The target is ferredoxin from Actinomycetes.

Target sequence: MAYVIGSECIGELDSSCVDVCPVDCIYEGLEKRYINPNECIECGACMSACPVSAIRGGLNDLPDPVWMKDNTDFFAEPLPGRDAPLGDPGGATTVGPVGVDTPLATNVARERS

Starting binder sequence: QSIEEMYKEVRPFLSEKNQKRLDRKVERLKKEEGSPVDAKMMLLAALALYLKYKKGKEGKELFMEILKGAKSEKEVDEAYKIIMKTIMKNQ

Predicted complex (target, then binder):
Amino acid sequence: MAYVIGSECIGELDSSCVDVCPVDCIYEGLEKRYINPNECIECGACMSACPVSAIRGGLNDLPDPVWMKDNTDFFAEPLPGRDAPLGDPGGATTVGPVGVDTPLATNVARERS
Amino acid sequence: QSIEEMYKEVRPFLSEKNQKRLDRKVERLKKEEGSPVDAKMMLLAALALYLKYKKGKEGKELFMEILKGAKSEKEVDEAYKIIMKTIMKNQ
Repeated sequence: MAYVIGSECIGELDSSCVDVCPVDCIYEGLEKRYINPNECIECGACMSACPVSAIRGGLNDLPDPVWMKDNTDFFAEPLPGRDAPLGDPGGATTVGPVGVDTPLATNVARERS
Repeated sequence: QSIEEMYKEVRPFLSEKNQKRLDRKVERLKKEEGSPVDAKMMLLAALALYLKYKKGKEGKELFMEILKGAKSEKEVDEAYKIIMKTIMKNQ
């Protein structure tokens, strides 16, 4: 099961998880990052690196299903203002910052502000 | 252990697809002068899939336990030596 970035990342955007990902599968939205579940190799380095403990995975730290869906939807559903889903681009550095969040992450960020 | 030496040692253990992804990450880190500890952690993390393939679930669990304990550059270097010794012992 791929690792999942949850709500603790919203408003933080620390880059430690990106810096340690060997397969470049962690993408930048607007206020939250997202792990592509089809590209993740399940190494766990991102979870170890995150200073706000936003990342869940492995046998002892199951992700919240809501945020599992959110991380999946970032790639599988068209994002606000986009005509097509991102899909599996093959690397975050080839795409650069996407600059938009999922509707869920946007709503959570707004409620916290 | 230098980052360049680790990269050369780790790269052959990846699939061709993941080698290309790793190559892009290494190139970006060089351009952006990234943290040495993060770069080494990334290279160590690249071995996770190989350990799962060759040593099964137990190998992946060992990797995760070692990774959890490595926070400093020295600790990452030590973790890397243990993991590589494990890989080479059973080839």

Every structure and effect described here comes from a computer prediction, not a measurement.

Q: Is the binder variant with E32R, L49I and M64Q predicted to bind more strongly?

A: No, it appears comparable. Binder Arg32 gains a salt bridge to target Asp19 and a hydrogen bond to target Ser15, while Ile49 rests against target Val23 and Ile41. Gln64 trades methionine's packing against target Cys43 and Gly44 for a hydrogen bond to the target's Glu42 backbone. Gains and losses may cancel. The starting design remains the reference, the best so far, on which each step builds.

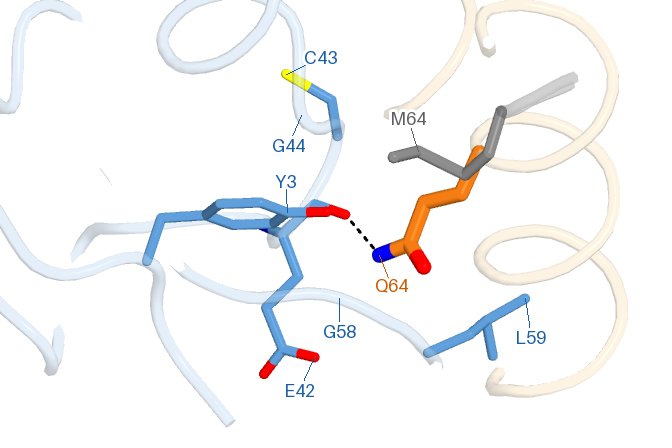
M64Q near target Glu42, Cys43 and Gly44, with the old side chain gray, the new one orange and target residues blue. In every panel, a dashed line is a polar contact in that particular model; the text counts only contacts that most of the models share.

Q: Might R24S with A46V be expected to bind more poorly?

A: Yes, far poorer binding is expected, with no reliable placement of the binder. In the reference, Arg24 on helix 2 pairs with target Asp24, and Ala46 on helix 3 meets target Pro22. Either lost charge or added bulk could be responsible.

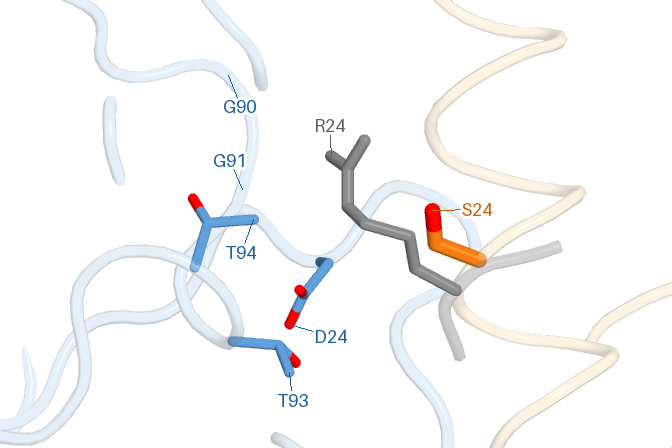
R24S near target Asp24, Gly90 and Thr94.

Q: Is D38L with A46V and K71A something I'd regret ordering, binding-wise?

A: Probably; predicted binding gets far worse, and the complex is uncertain. D38L removes a like charge beside target Asp19, and binder Lys71 only grazes target Ser48. A46V recurs from the previous step, but neither step isolates it.

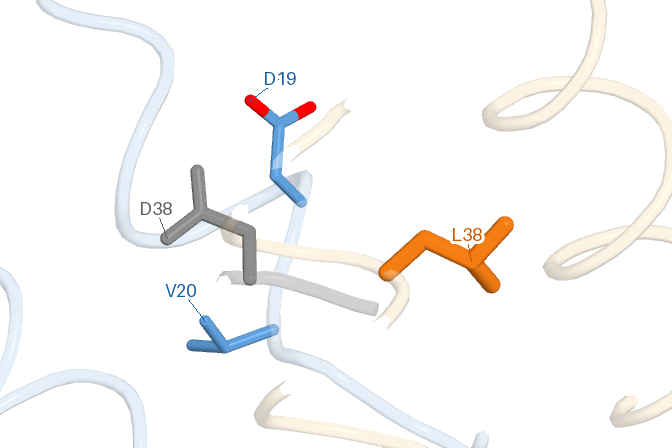
D38L, overlaid on the reference pose, near target Asp19 and Val20.

Q: Is the K25V and K57I variant predicted to bind more strongly?

A: No, it appears to bind far more weakly, without a settled pose. Binder Lys25 hydrogen-bonds to the target backbone at Val18 and Cys21, which valine's side chain cannot do. That probably matters more than Lys57's faint contact with target Leu59.

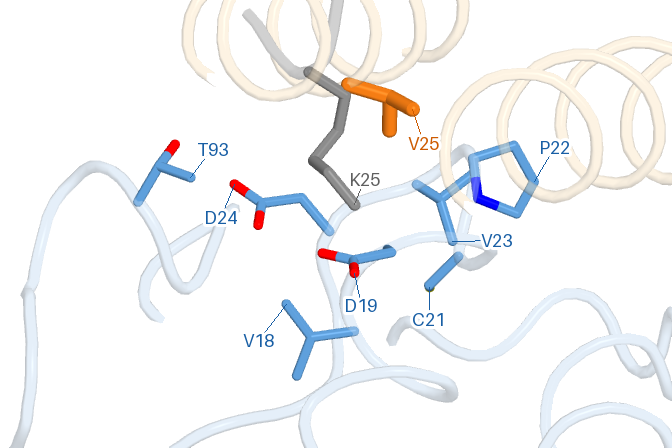
K25V, overlaid on the reference pose, near target Val18, Cys21 and Asp24.

Q: Might N18L, R21T and R24N together be expected to weaken binding?

A: Yes, much poorer binding is expected, and no dependable complex emerges. Binder Asn18 and Arg21 lie against target Val23, and both arginines hydrogen-bond to the target's Gly90 backbone. Short, neutral replacements probably lack the arginines' reach and attraction to this acidic surface.

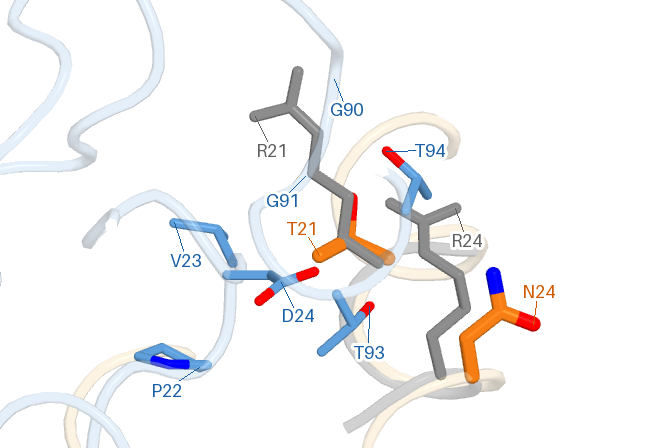
R21T and R24N, overlaid on the reference pose, near target Val23, Asp24 and Gly90.

Q: Would I regret ordering R24E with K25E and L49P?

A: Probably; modelled binding is far worse, with no trustworthy pose. Two positive binder residues beside target Asp24 turn negative, which should repel it. Proline may also distort the binder's helix 3.

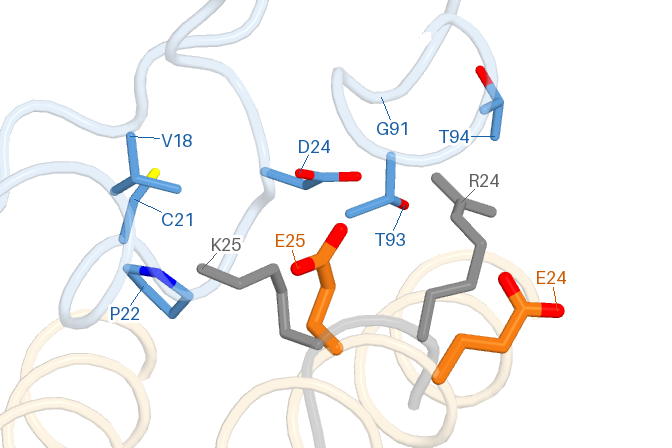
K25E and R24E, overlaid on the reference pose, near target Cys21 and Asp24.

Q: Is the E32R, K60A and M64Q variant predicted to bind more strongly?

A: Yes, it appears to, and it becomes the reference. On helix 4, Ala60 gives up lysine's hydrogen bond to the target's Glu42 backbone. Gln64 bonds there instead, and also to target Tyr3 and the Cys43 backbone. Arg32 makes no lasting contact. Since E32R and M64Q bring no gain alongside L49I, removing Lys60 may help by making room for glutamine.

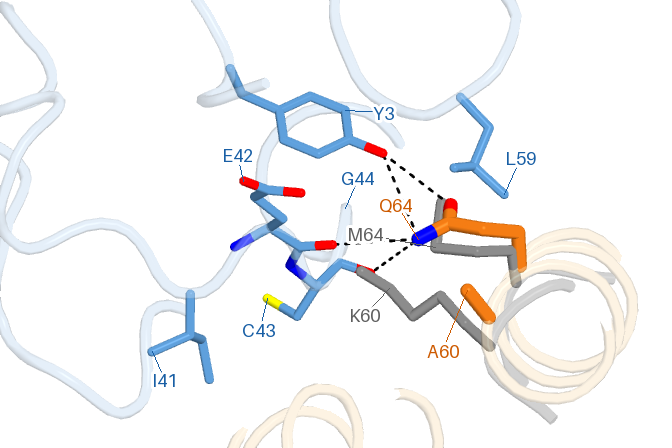
M64Q and K60A near target Tyr3, Glu42 and Cys43.

Q: Might the L49I, E75Q and T86I variant be expected to bind more poorly?

A: Yes, poorer binding is expected. Binder position 49 still touches target Ile41, while positions 75 and 86 stay off the interface. Hydrogen bonds from Lys25 to target Cys21 and from Gln64 to target Cys43 disappear, suggesting an indirect effect.

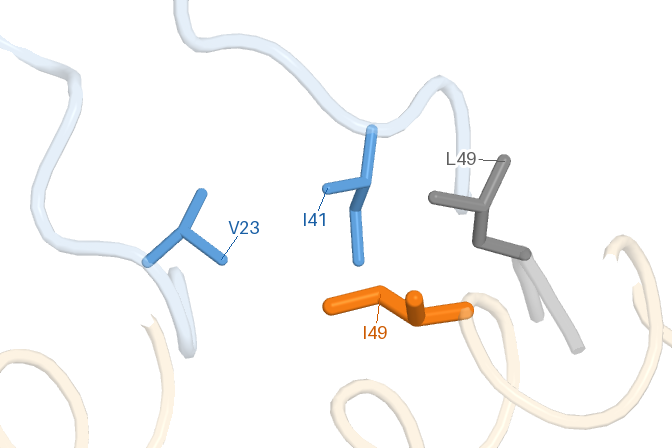
L49I near target Val23 and Ile41.

Q: Is K25Y with A45W and L67S an order I'd regret?

A: Probably; predicted binding drops sharply, leaving the pose unresolved. Tyrosine removes Lys25's charged tip, tryptophan may crowd target Pro22 and Cys43, and serine offers less surface than leucine to target Gly44 and Ala45. Any of these could contribute.

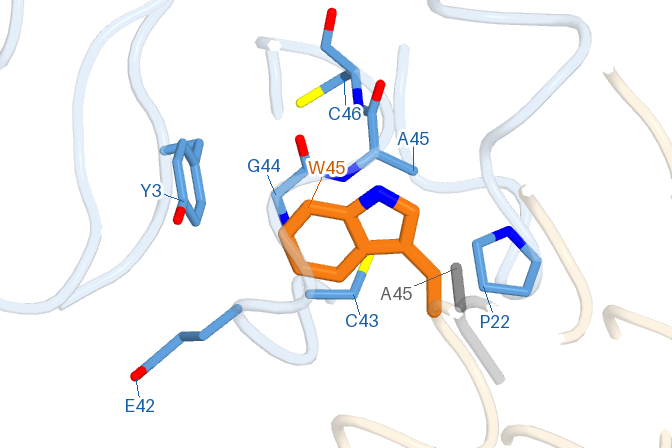
A45W, overlaid on the reference pose, near target Pro22 and Cys43.

Q: Is the A45G and A60G variant predicted to bind more strongly?

A: No, it appears far weaker. Binder Gly45 only brushes target Pro22 and Cys43, where alanine sits snugly, and Gly60 loses a marginal contact with target Leu59. Two flexible glycines may loosen helices 3 and 4.

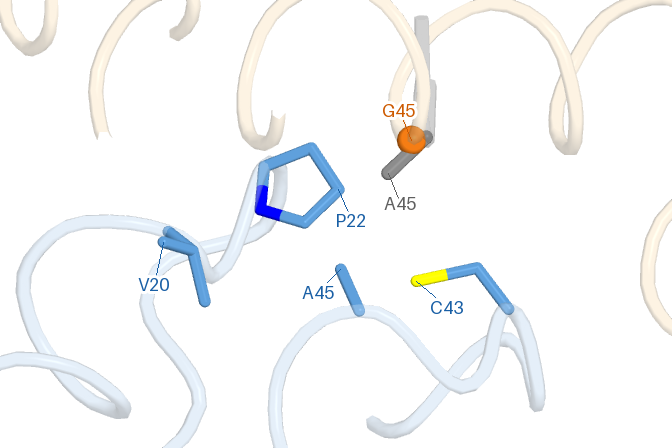
A45G near target Pro22 and Cys43.

Q: Might A46L with A48L be expected to bind more poorly?

A: Yes, binding should be much poorer. Binder Leu46 still meets target Pro22, but binder Leu22 no longer does, and Leu48 loses alanine's contact with target Cys43. The larger side chains may disturb helix 3's close fit.

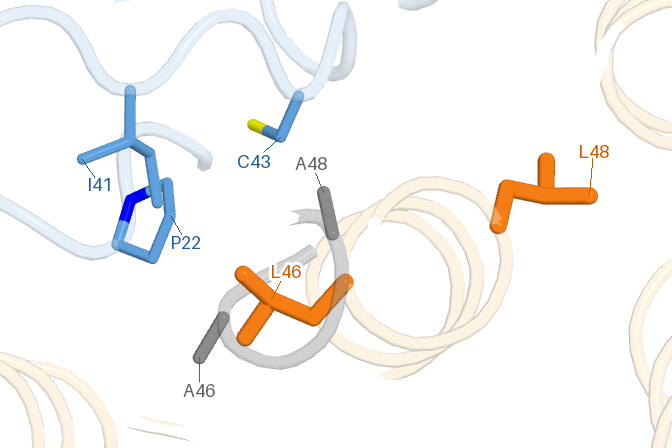
A46L and A48L near target Pro22, Ile41 and Cys43.

Q: Would I regret ordering G34V with A45G?

A: No, it improves predicted binding and becomes the reference. Val34, in a binder loop, reaches target Asp19, while Lys25 adds a hydrogen bond to that residue's backbone and a salt bridge to target Asp24. Gly45 again makes only light contact. A45G thus appears in both a loss and a gain, so its companion replacement seems to matter.

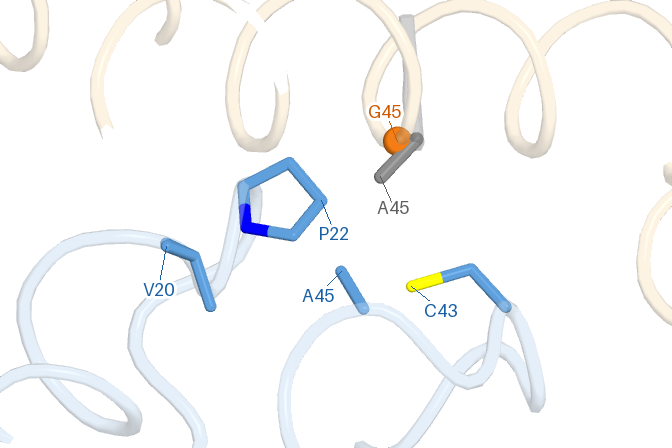
A45G near target Val20, Pro22 and Cys43.

Q: Is the Y7K, L49I and Y53E variant predicted to bind more strongly?

A: No, it appears comparable, and the reference stands. Binder Ile49 keeps leucine's hydrophobic contacts with target Val23 and Ile41, and positions 7 and 53 have no steady target partner before or after.

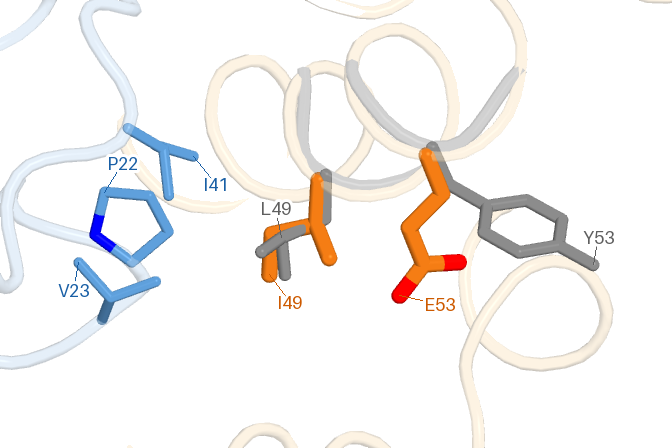
L49I and Y53E near target Val23 and Ile41.

Q: Might L49I with E75Q be expected to bind more poorly?

A: Yes, far poorer binding is expected. Binder Ile49 loses target Val23, and Lys25 and Arg32 each lose a contact with target Asp19. L49I is tolerated in the steps without E75Q, which casts suspicion on the latter, though position 75 has no contact to explain it.

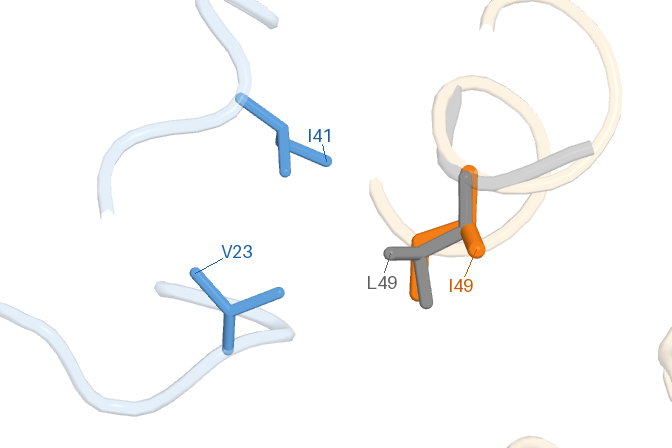
L49I near target Val23 and Ile41.

Q: Is K25F with G45A and L67I something I'd regret ordering?

A: Probably; computed binding is far worse, with no convincing complex. Phenylalanine cannot reproduce Lys25's hydrogen bonds or its salt bridge to target Asp24. That seems a likelier cause than restoring binder Ala45 or reshaping Leu67 beside target Gly44.

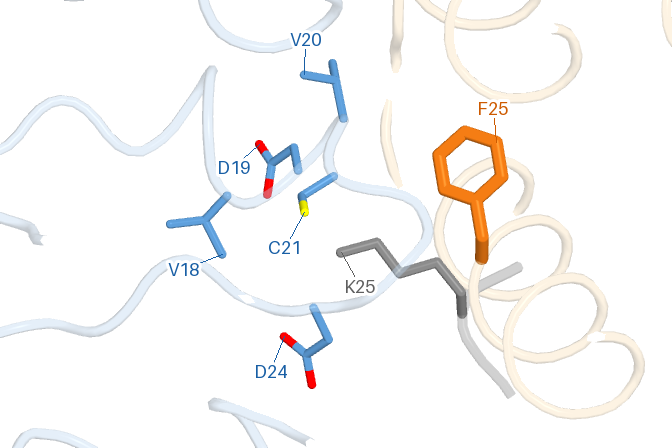
K25F near target Val18, Asp19, Cys21 and Asp24.

Q: Is the Y7K and E33K variant predicted to bind more strongly?

A: No, it appears to bind far more weakly. Neither binder position holds a target contact before or after. Other contacts shift in both directions and do not explain so large a drop.

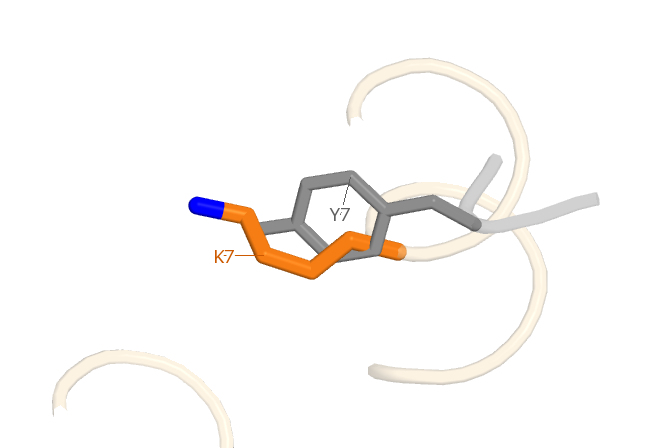
Y7K, with no target residue close enough to draw.

Q: Might the L29N, A46V and E65W variant be expected to bind more poorly?

A: Yes, poorer binding is expected. Binder Asn29 swaps packing against target Asp19 for a backbone hydrogen bond, Val46 rests on target Pro22, and Trp65 finds no partner. Lys25 and Arg28 lose their salt bridges to target Asp24, which may outweigh Arg21's regained one to target Glu39.

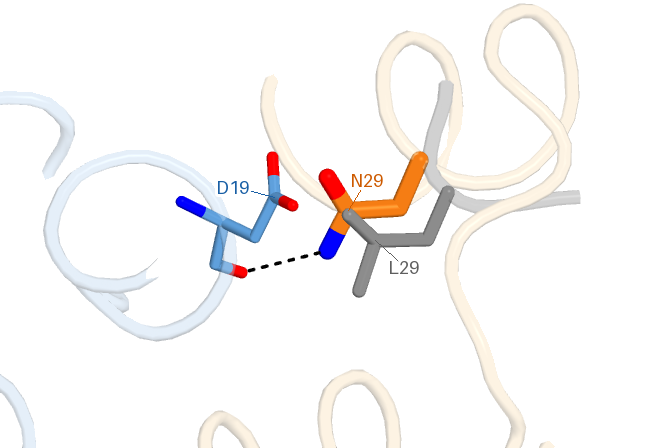
L29N near target Asp19.

The best design overall carries E32R, G34V, A45G, K60A and M64Q. It has a confidently modelled interface and is predicted to bind far better than the start.

Final sequence: QSIEEMYKEVRPFLSEKNQKRLDRKVERLKKREVSPVDAKMMLLGALALYLKYKKGKEGAELFQEILKGAKSEKEVDEAYKIIMKTIMKNQ

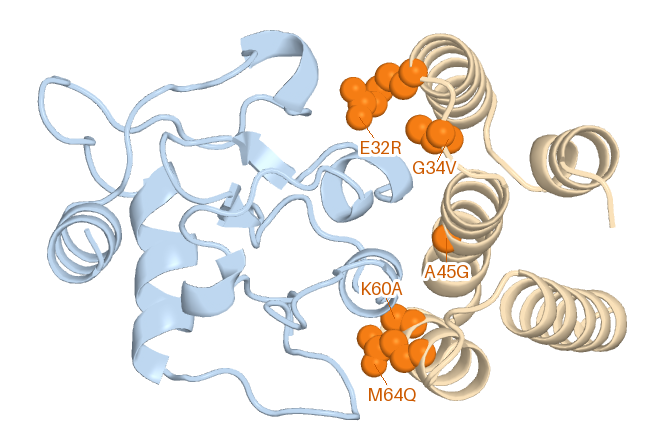
The final complex, with the target pale blue, the binder pale orange and side chains that differ from the start as orange spheres.

The predictions favor long, positive side chains on binder helix 2, with Lys25 and Arg28 facing target Asp24 and Arg32 facing target Asp19. Lys25 also bonds to the target backbone, and every variant replacing it or Arg24 fares far worse, though always with other edits present.

On helix 3, they favor hydrophobic Met41, Met42 and Leu49 against the target's Val20, Pro22, Val23 and Ile41, with small residues at binder positions 45, 46 and 48. The gains come in groups: loop Val34 with Gly45, and hydrogen-bonding Gln64 with small Ala60 and Arg32.

They disfavor acidic or neutral replacements at binder positions 24 and 25, and added bulk near target Pro22 and Cys43. Positions without contacts also call for care, since the variants containing E75Q or E33K all lose predicted binding.